# Shaping a minibinder for a DUF38 protein

The target is a DUF38 domain-containing protein from Caenorhabditis, possibly just one domain of it.

Target sequence: MLITILSSKINSSLIFQEPLDYNLEIDKTLLGIESAVRNQSDSEFSEFFSETFDASDWYRKFMGKLTQEQAETYSLSRFGDVKDGRSVQFTESIRMNETFTRRTPFDAVFIEVENERRVVIDSLTVHDGRYADEEDGGR

Starting binder: MEKFIKKKLNLKDLPAKNAEDLRAKLKERGVSEENQDMIIEFVEDHELDFRNPGEAEFEYLRKVQ

Backbone model:
Amino acid sequence: MLITILSSKINSSLIFQEPLDYNLEIDKTLLGIESAVRNQSDSEFSEFFSETFDASDWYRKFMGKLTQEQAETYSLSRFGDVKDGRSVQFTESIRMNETFTRRTPFDAVFIEVENERRVVIDSLTVHDGRYADEEDGGR
Amino acid sequence: MEKFIKKKLNLKDLPAKNAEDLRAKLKERGVSEENQDMIIEFVEDHELDFRNPGEAEFEYLRKVQ
């Protein structure tokens, strides 16, 4: 009886306080973006970005120009684990035509959506290879 | 019989002065005009520096002569 009552209160508090698995939540967000692009849906796409990221502009420039055939090949693959709890690299792959595939590594920062236990993209930039040059020669 | 070979190209290995220069470098590598247009548009739309454009990998077919 006492353990059951205490467990009920503790379970409610623990459920609301359980930490997110960031790798899992990032992968869910990447899958959601893939689905939105494959569905050619600006509104679905925008749900995966923070309010300060201009997702409509990004979609118009990069996703809205894709043909249906190109959009159906759109895929995202995370490279490695989340860095510093929020940063990750992922590769965007698109079959542009029968003779041409583009693969773009991005650096992304994710943030939690308050009270929703999910993450969205807050910043997104094409990966810069300068660090690889430093490793090869120390500059 | 015409034959093709698959080639890979990372954009960071093609620093260029501008779009015209990048197009010339792509042409030398057997990139079709259509694919040249797509690569140039990618650089311009992402507002990348042609002289240091970051990493994007292109996989394309080149005709063997």
């Amino acid at each position: 009886m006492l353990i059951t009552i205490l467990s009920s209160k503790i379970n409610s508090s623990l459920i609301f306080q359980e930490p997110l698995d960031y790798n899992l939540e990032i992968d869910k967000t990447l899958l959601g973006i893939e689905s939105a692009v494959r569905n050619q849906s600006d509104s679905e796409f925008s749900e995966f970005f923070s309010e300060t990221f201009d997702a409509s502009d990004w979609y118009r420039k990069f996703m809205g120009k894709l043909t249906q055939e190109q959009a159906e090949t759109y895929s995202l693959s995370r490279f490695g684990d989340v860095k510093d709890g929020r940063s990750v690299q992922f590769t965007e792959s698109i079959r542009m035509n029968e003779t041409f595939t583009r693969r773009t590594p991005f650096d992304a920062v994710f943030i939690e959506v308050e009270n929703e236990r999910r993450v969205v993209i807050d910043s997104l930039t094409v990966h810069d290879g300068r660090y690889a040059d430093e490793e090869d020669g120390g500059r | 019989m015409e034959k093709f070979i698959k080639k890979k190209l990372n954009l960071k290995d093609l620093p260029a002065k501008n779009a015209e220069d990048l197009r010339a470098k792509l042409k030398e590598r057997g990139v079709s005009e259509e694919n040249q247009d797509m690569i140039i548009e990618f650089v311009e739309d992402h507002e990348l520096d042609f002289r240091n454009p970051g990493e994007a990998e292109f996989e394309y077919l080149r005709k063997v002569q």

The 65-residue binder pairs its second strand with the target's Thr99–Arg103 stretch. Its second helix lies against target Trp58, Phe62, Lys65 and Phe100, and the following loop reaches target Val126 and His127. All structures and binding effects here are computed, not measured.

Each round makes two replacements in the current lead, the best binder so far.

## Round 1

Problem: Binder Glu41 and Glu57 form salt bridges with target Lys65 and Arg103, respectively. What does E41Q+E57I do?

Solution: The variant is far inferior by the score, with no reliable pose. Removing both charge pairs is a plausible cause.

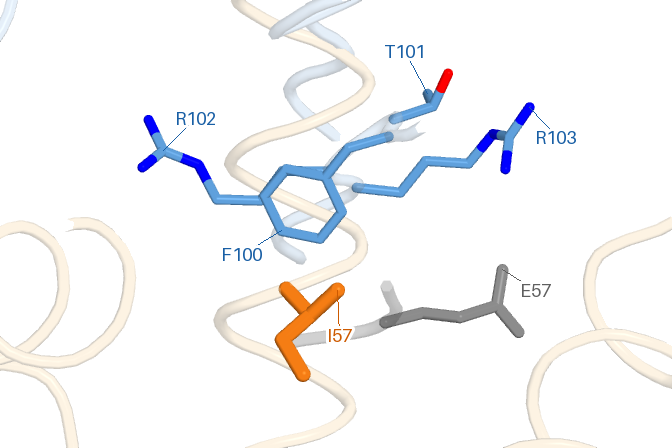
E57I laid onto the earlier pose near target Thr101 and Arg103, with the old side chain gray, the new orange and the target blue. Each close-up shows one of several predicted models, with close polar atoms joined by dashes; a bond that most other predictions lack is treated as absent in the text.

## Round 2

Problem: Binder Glu55 touches target Pro105 and Gly129 and bonds backbone to backbone with His127; binder Tyr60 grazes Thr99 and Phe100. How does E55A+Y60H fare?

Solution: The score is about level, so the lead stays. Ala55 keeps the backbone bond and touches target His127, while His60 rests on Phe100. Neither original side chain appears essential.

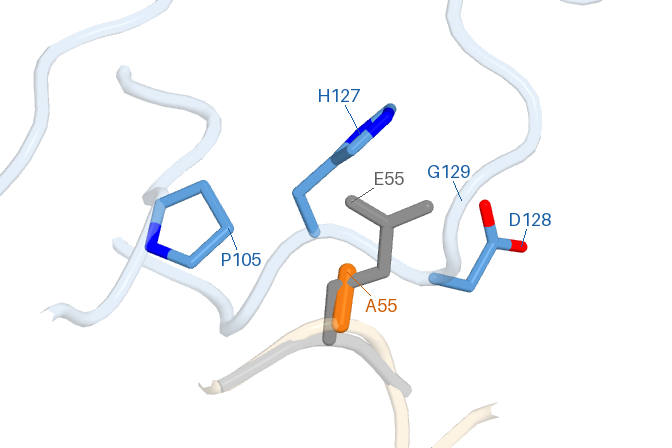
E55A beside target Pro105 and His127.

## Round 3

Problem: Binder Ala56 skims target Arg103–Pro105, and Glu57 holds target Arg103 by backbone bond and salt bridge. What follows from A56E+E57R?

Solution: By the score, it is far inferior. The pose shifts, with Glu56 meeting target Arg102 and hydrogen-bonding to Thr104. Arg57 keeps only the backbone bond, so the lost charge pair may outweigh those gains.

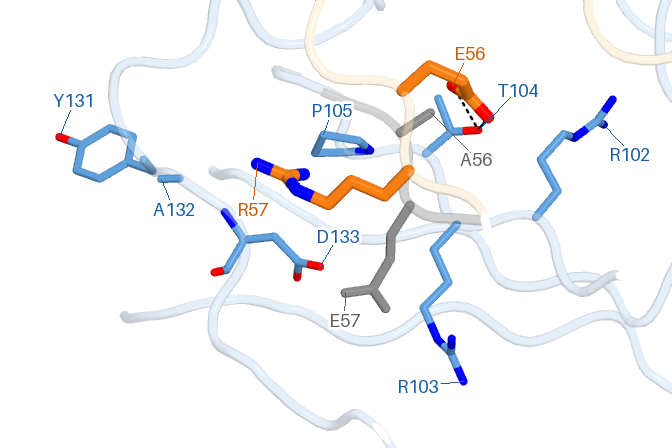
A56E+E57R near target Arg102, Arg103 and Thr104.

## Round 4

Problem: Binder Ile39 rests on target Phe100, and Phe42 on target Arg102 and Thr104. What about I39V+F42H?

Solution: This pair is superior by the score and becomes the current lead. Both keep their partners, and binder Glu55 now touches target His127. Slightly smaller side chains may fit better, though neither can be credited alone.

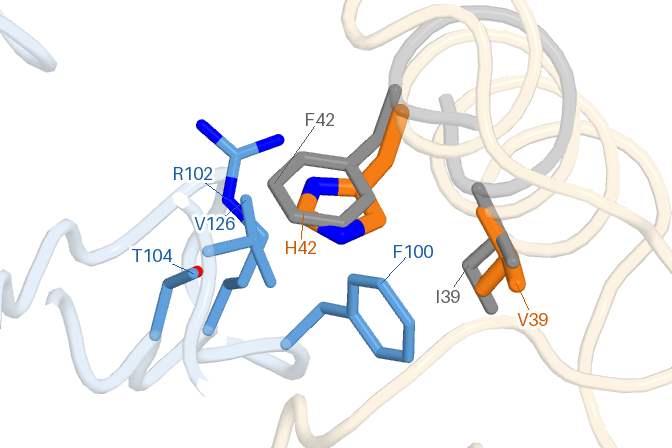
I39V+F42H against target Phe100, Arg102 and Thr104.

## Round 5

Problem: Binder Glu41 pairs with target Lys65, and His42 lies on target Arg102 and Thr104. How does E41D+H42I compare?

Solution: It proves far inferior, yielding no dependable pose. Aspartate may be too short for the lysine, or branched isoleucine may replace a flat ring poorly.

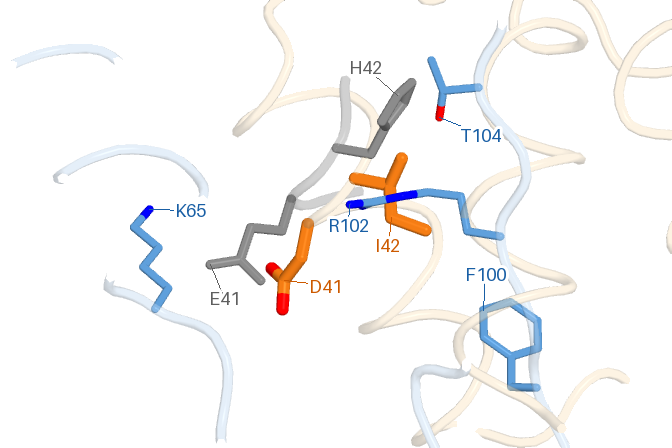
E41D+H42I laid onto the earlier pose near target Lys65 and Arg102.

## Round 6

Problem: Binder Lys12 has no steady partner; Leu61 touches target Thr99 and bonds to its backbone. What does K12E+L61F bring?

Solution: The score marks it inferior. Phe61 preserves both contacts, but Glu12 sits near target Asp128, suggesting repulsion between acids.

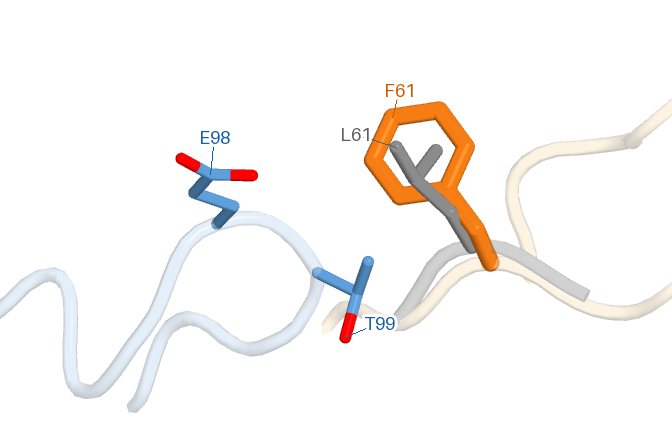
L61F beside target Glu98 and Thr99.

## Round 7

Problem: Binder His42 covers target Arg102 and Thr104, while His46 nestles among target Trp58, Phe62, Phe106 and Val126. What happens with H42F+H46Y?

Solution: The two designs are roughly tied, and the lead stands. Both rings keep their partners, so these sites seem to accept other aromatics. Binder Ala56 gains target Thr104 as Glu55 loses Pro105.

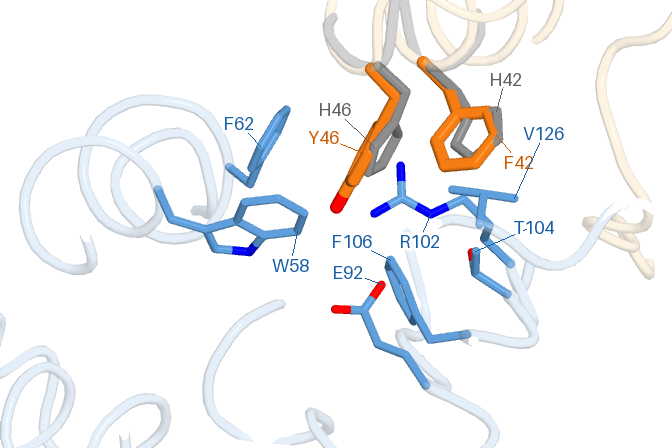
H42F+H46Y among target Trp58, Phe62, Arg102 and Phe106.

## Round 8

Problem: Binder Lys12 lacks a steady contact, and Val31 just brushes target Phe100. Where does K12Q+V31I land?

Solution: Little changes by the score, and neither replacement is kept. Gln12 touches target Arg130 and forms a backbone hydrogen bond with it; Ile31 finds no lasting partner. These contacts seem peripheral.

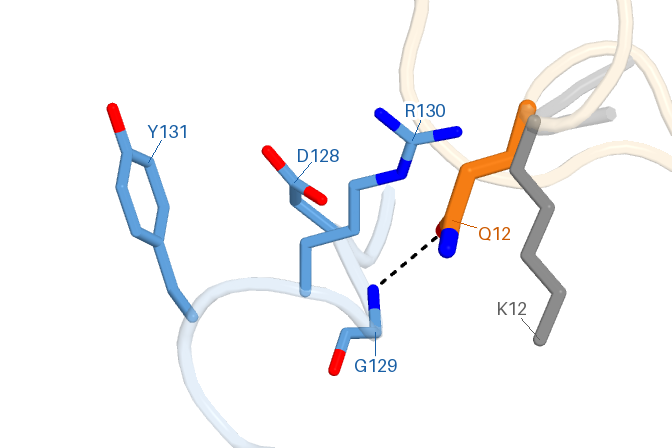
K12Q near target Asp128 and Arg130.

## Round 9

Problem: Binder Val39 touches target Phe100, and Glu57 is doubly tied to target Arg103. What comes of V39Q+E57P?

Solution: A far inferior design results, without a trustworthy pose. Proline lacks both the charge and the backbone NH used in strand pairing, and polar glutamine may suit Phe100 poorly.

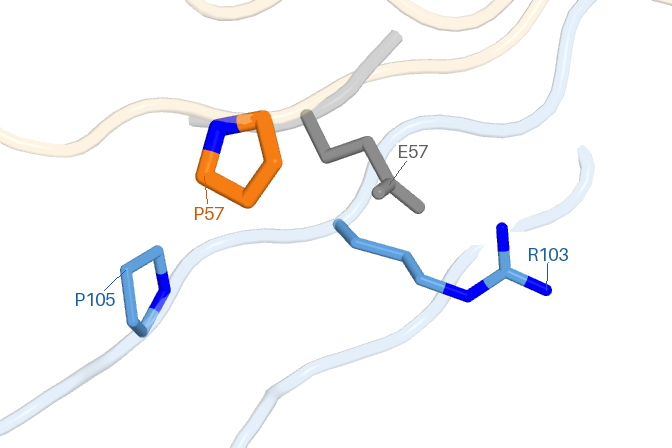
E57P near target Arg103 and Pro105.

## Round 10

Problem: Binder Val31 grazes target Phe100; Glu55 touches target Pro105 and His127, bonding to the latter's backbone. How does V31R+E55D do?

Solution: By the score, far inferior. Arg31 has no steady partner, and Asp55 lies along target His127–Gly129 without the backbone bond. Binder Asn35, Val39 and His42 each lose a contact, suggesting that the disturbance spreads to the helix.

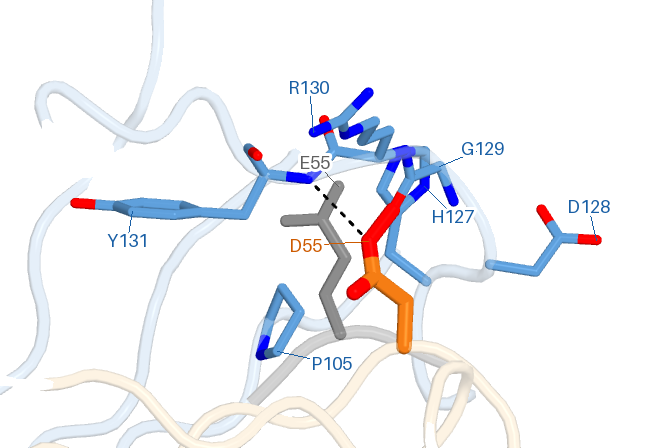
E55D beside target His127, Asp128 and Gly129.

## Round 11

Problem: Binder Lys12 has no regular partner, while Glu59 bonds to target Thr101's backbone and forms a salt bridge with Arg103. What does K12I+E59V change?

Solution: The variant is far inferior to the lead. Ile12 reaches target Gly129 and Arg130, and binder Asn35 gains a hydrogen bond to Thr99. Val59 keeps the backbone bond but loses the salt bridge, probably the greater cost.

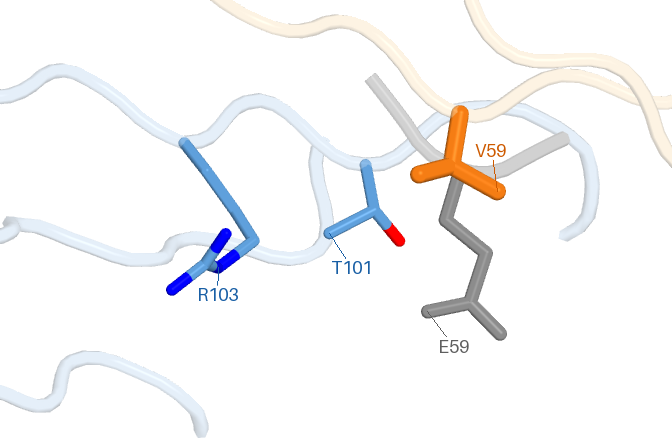
E59V beside target Thr101 and Arg103.

## Round 12

Problem: Binder His42 lies on target Arg102 and Thr104, and Ala56 skims target Arg103–Pro105. What is the effect of H42Q+A56Y?

Solution: It scores as far inferior. Gln42 retains only target Arg102, while Tyr56 covers Arg102 and Thr104. Position 42 may need its ring, or position 56 may disfavor bulk.

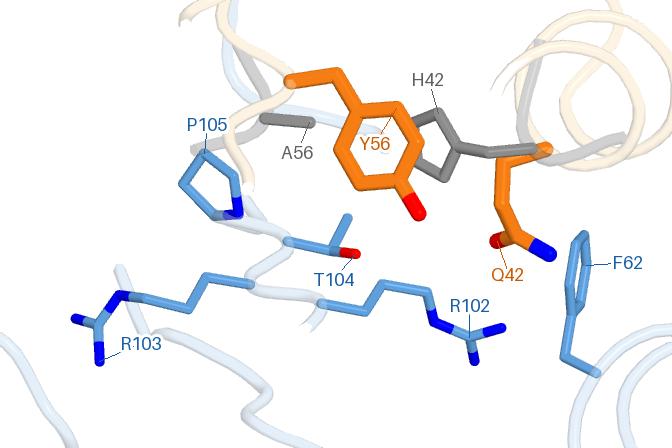
H42Q+A56Y near target Arg102 and Thr104.

## Round 13

Problem: Binder Leu48 touches target Val126, and Phe58 lies against target Phe100 and Arg102. How does L48F+F58L turn out?

Solution: The exchange is far inferior, and no convincing pose emerges. Both sites stay hydrophobic, so shape probably matters at one or both.

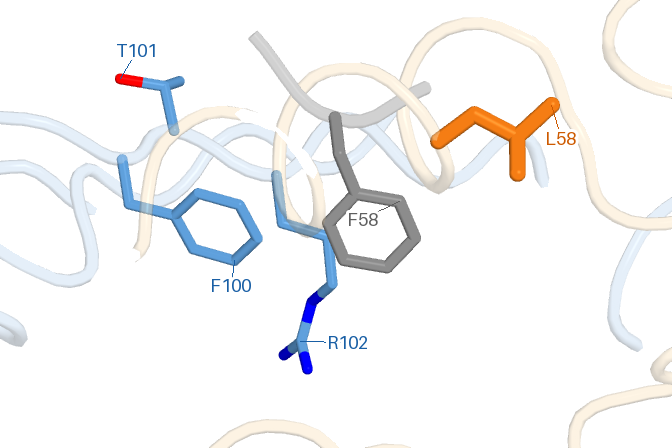
F58L laid onto the earlier pose near target Phe100 and Arg102.

## Round 14

Problem: Binder Asn35 hydrogen-bonds to target Asn97 and touches Phe100; binder Glu55 meets Pro105 and His127. What about N35V+E55W?

Solution: The score finds this far inferior. Trp55 keeps those contacts and adds target Gly129. Val35 still touches Phe100, but binder Glu34 takes over the Asn97 bond and Val39 leaves Phe100, hinting at a less well seated helix.

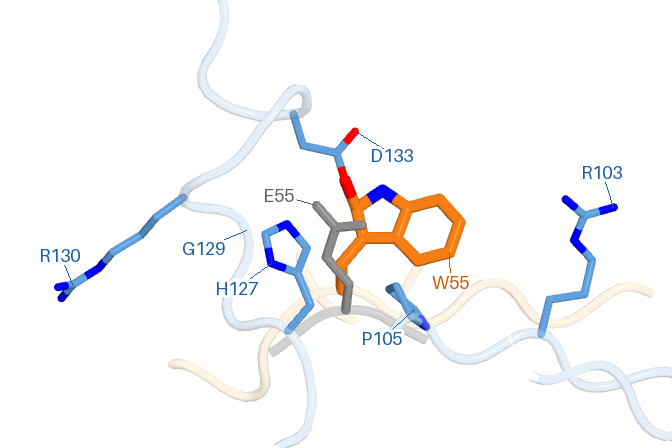
E55W near target Pro105, His127 and Gly129.

## Round 15

Problem: In the binder's loop, Glu47 brushes target Lys61 and Asn52 brushes target Asp128. What does E47K+N52H do?

Solution: Superior by the score, it takes over as the current lead. Lys47 bonds backbone to backbone with target Ala132, despite nearing positively charged Lys61. His52 rests on target Arg130 and hydrogen-bonds to it, including through both backbones. Binder Asp49 also bonds to Arg130's backbone, and Leu48 gains target Gly129 and Tyr131. This loop-to-loop pairing likely explains the gain.

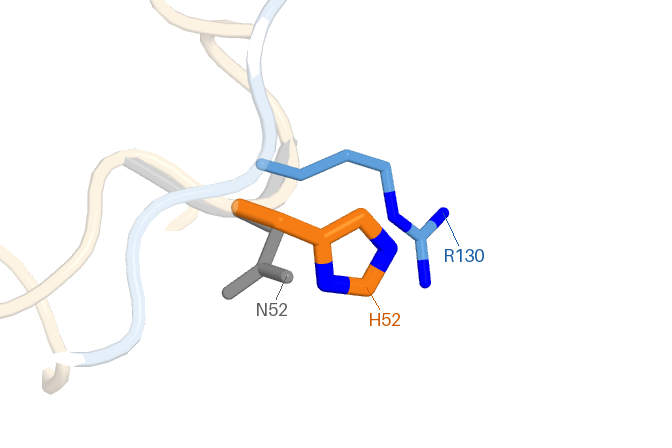
N52H beside target Arg130, with the old binder laid onto the new pose.

## Round 16

Problem: Binder Gly54 skims target His127–Gly129, and Glu59 holds target Thr101 and Arg103. How does G54S+E59R compare?

Solution: The result is far inferior. Ser54 makes only glancing contact. Arg59 keeps its backbone bond but presses against target Arg103, probably turning attraction into repulsion. Binder Asp45, Leu48 and His52 also lose a contact each.

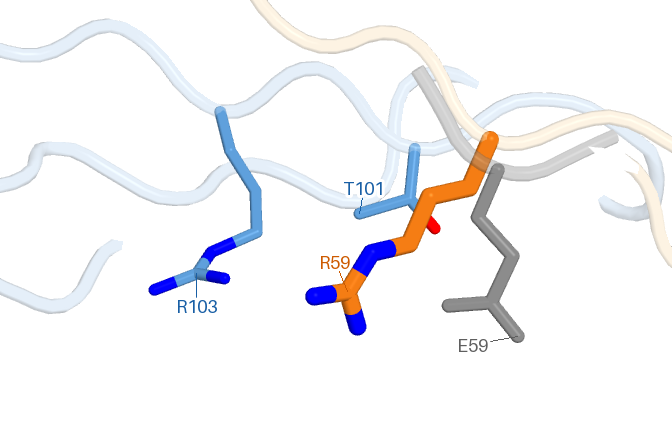
E59R beside target Thr101 and Arg103.

## Round 17

Problem: Neither binder Leu9, in the first strand, nor Ser32, in a loop, steadily touches the target. What follows from L9F+S32R?

Solution: The pair is superior by the score and becomes the current lead. Phe9 still has no steady contact and Arg32 only grazes target Thr99, so the contacts leave this gain unexplained.

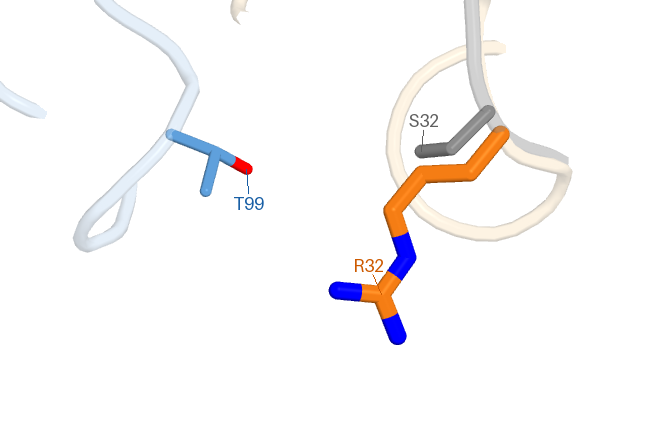
S32R near target Thr99.

## What the target wants

The best design carries L9F+S32R+I39V+F42H+E47K+N52H. It is far superior to the start by the score, and its interface is confidently predicted.

Final binder: MEKFIKKKFNLKDLPAKNAEDLRAKLKERGVREENQDMVIEHVEDHKLDFRHPGEAEFEYLRKVQ

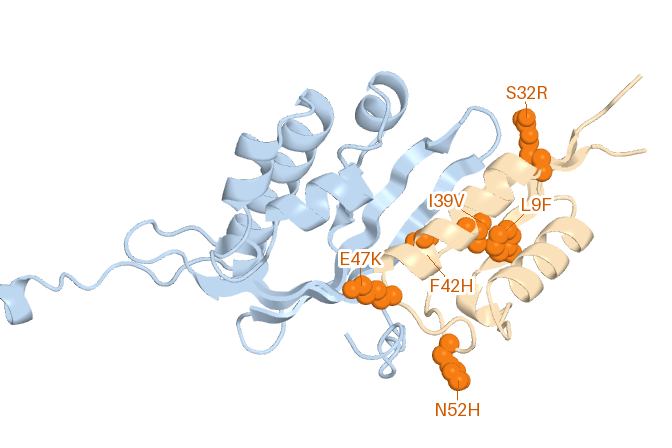
The whole final complex, with the target pale blue, the binder pale orange and changed side chains as orange spheres.

The predictions favor a binder strand whose residues 57, 59 and 61 pair with the backbone of target Arg103, Thr101 and Thr99, with glutamates at 57 and 59 facing Arg103. They favor hydrophobic binder Met38, Val39 and Phe58 around target Phe100, and aromatic rings at 42, over target Arg102 and Thr104, and at 46, beside target Trp58 and Phe62.

The favored polar anchors are binder Asn35 to target Asn97 and binder Asp45 to target Lys65. In the binder's loop, Leu48 provides packing, while Lys47, Asp49, His52 and Glu55 bond to the backbone of target His127–Ala132.

Because replacements come in pairs, the cautions are tentative. The predictions disfavor losing either glutamate facing target Arg103, putting an acid at binder position 12, enlarging Ala56, removing the ring at 42 or 58, and replacing Glu41.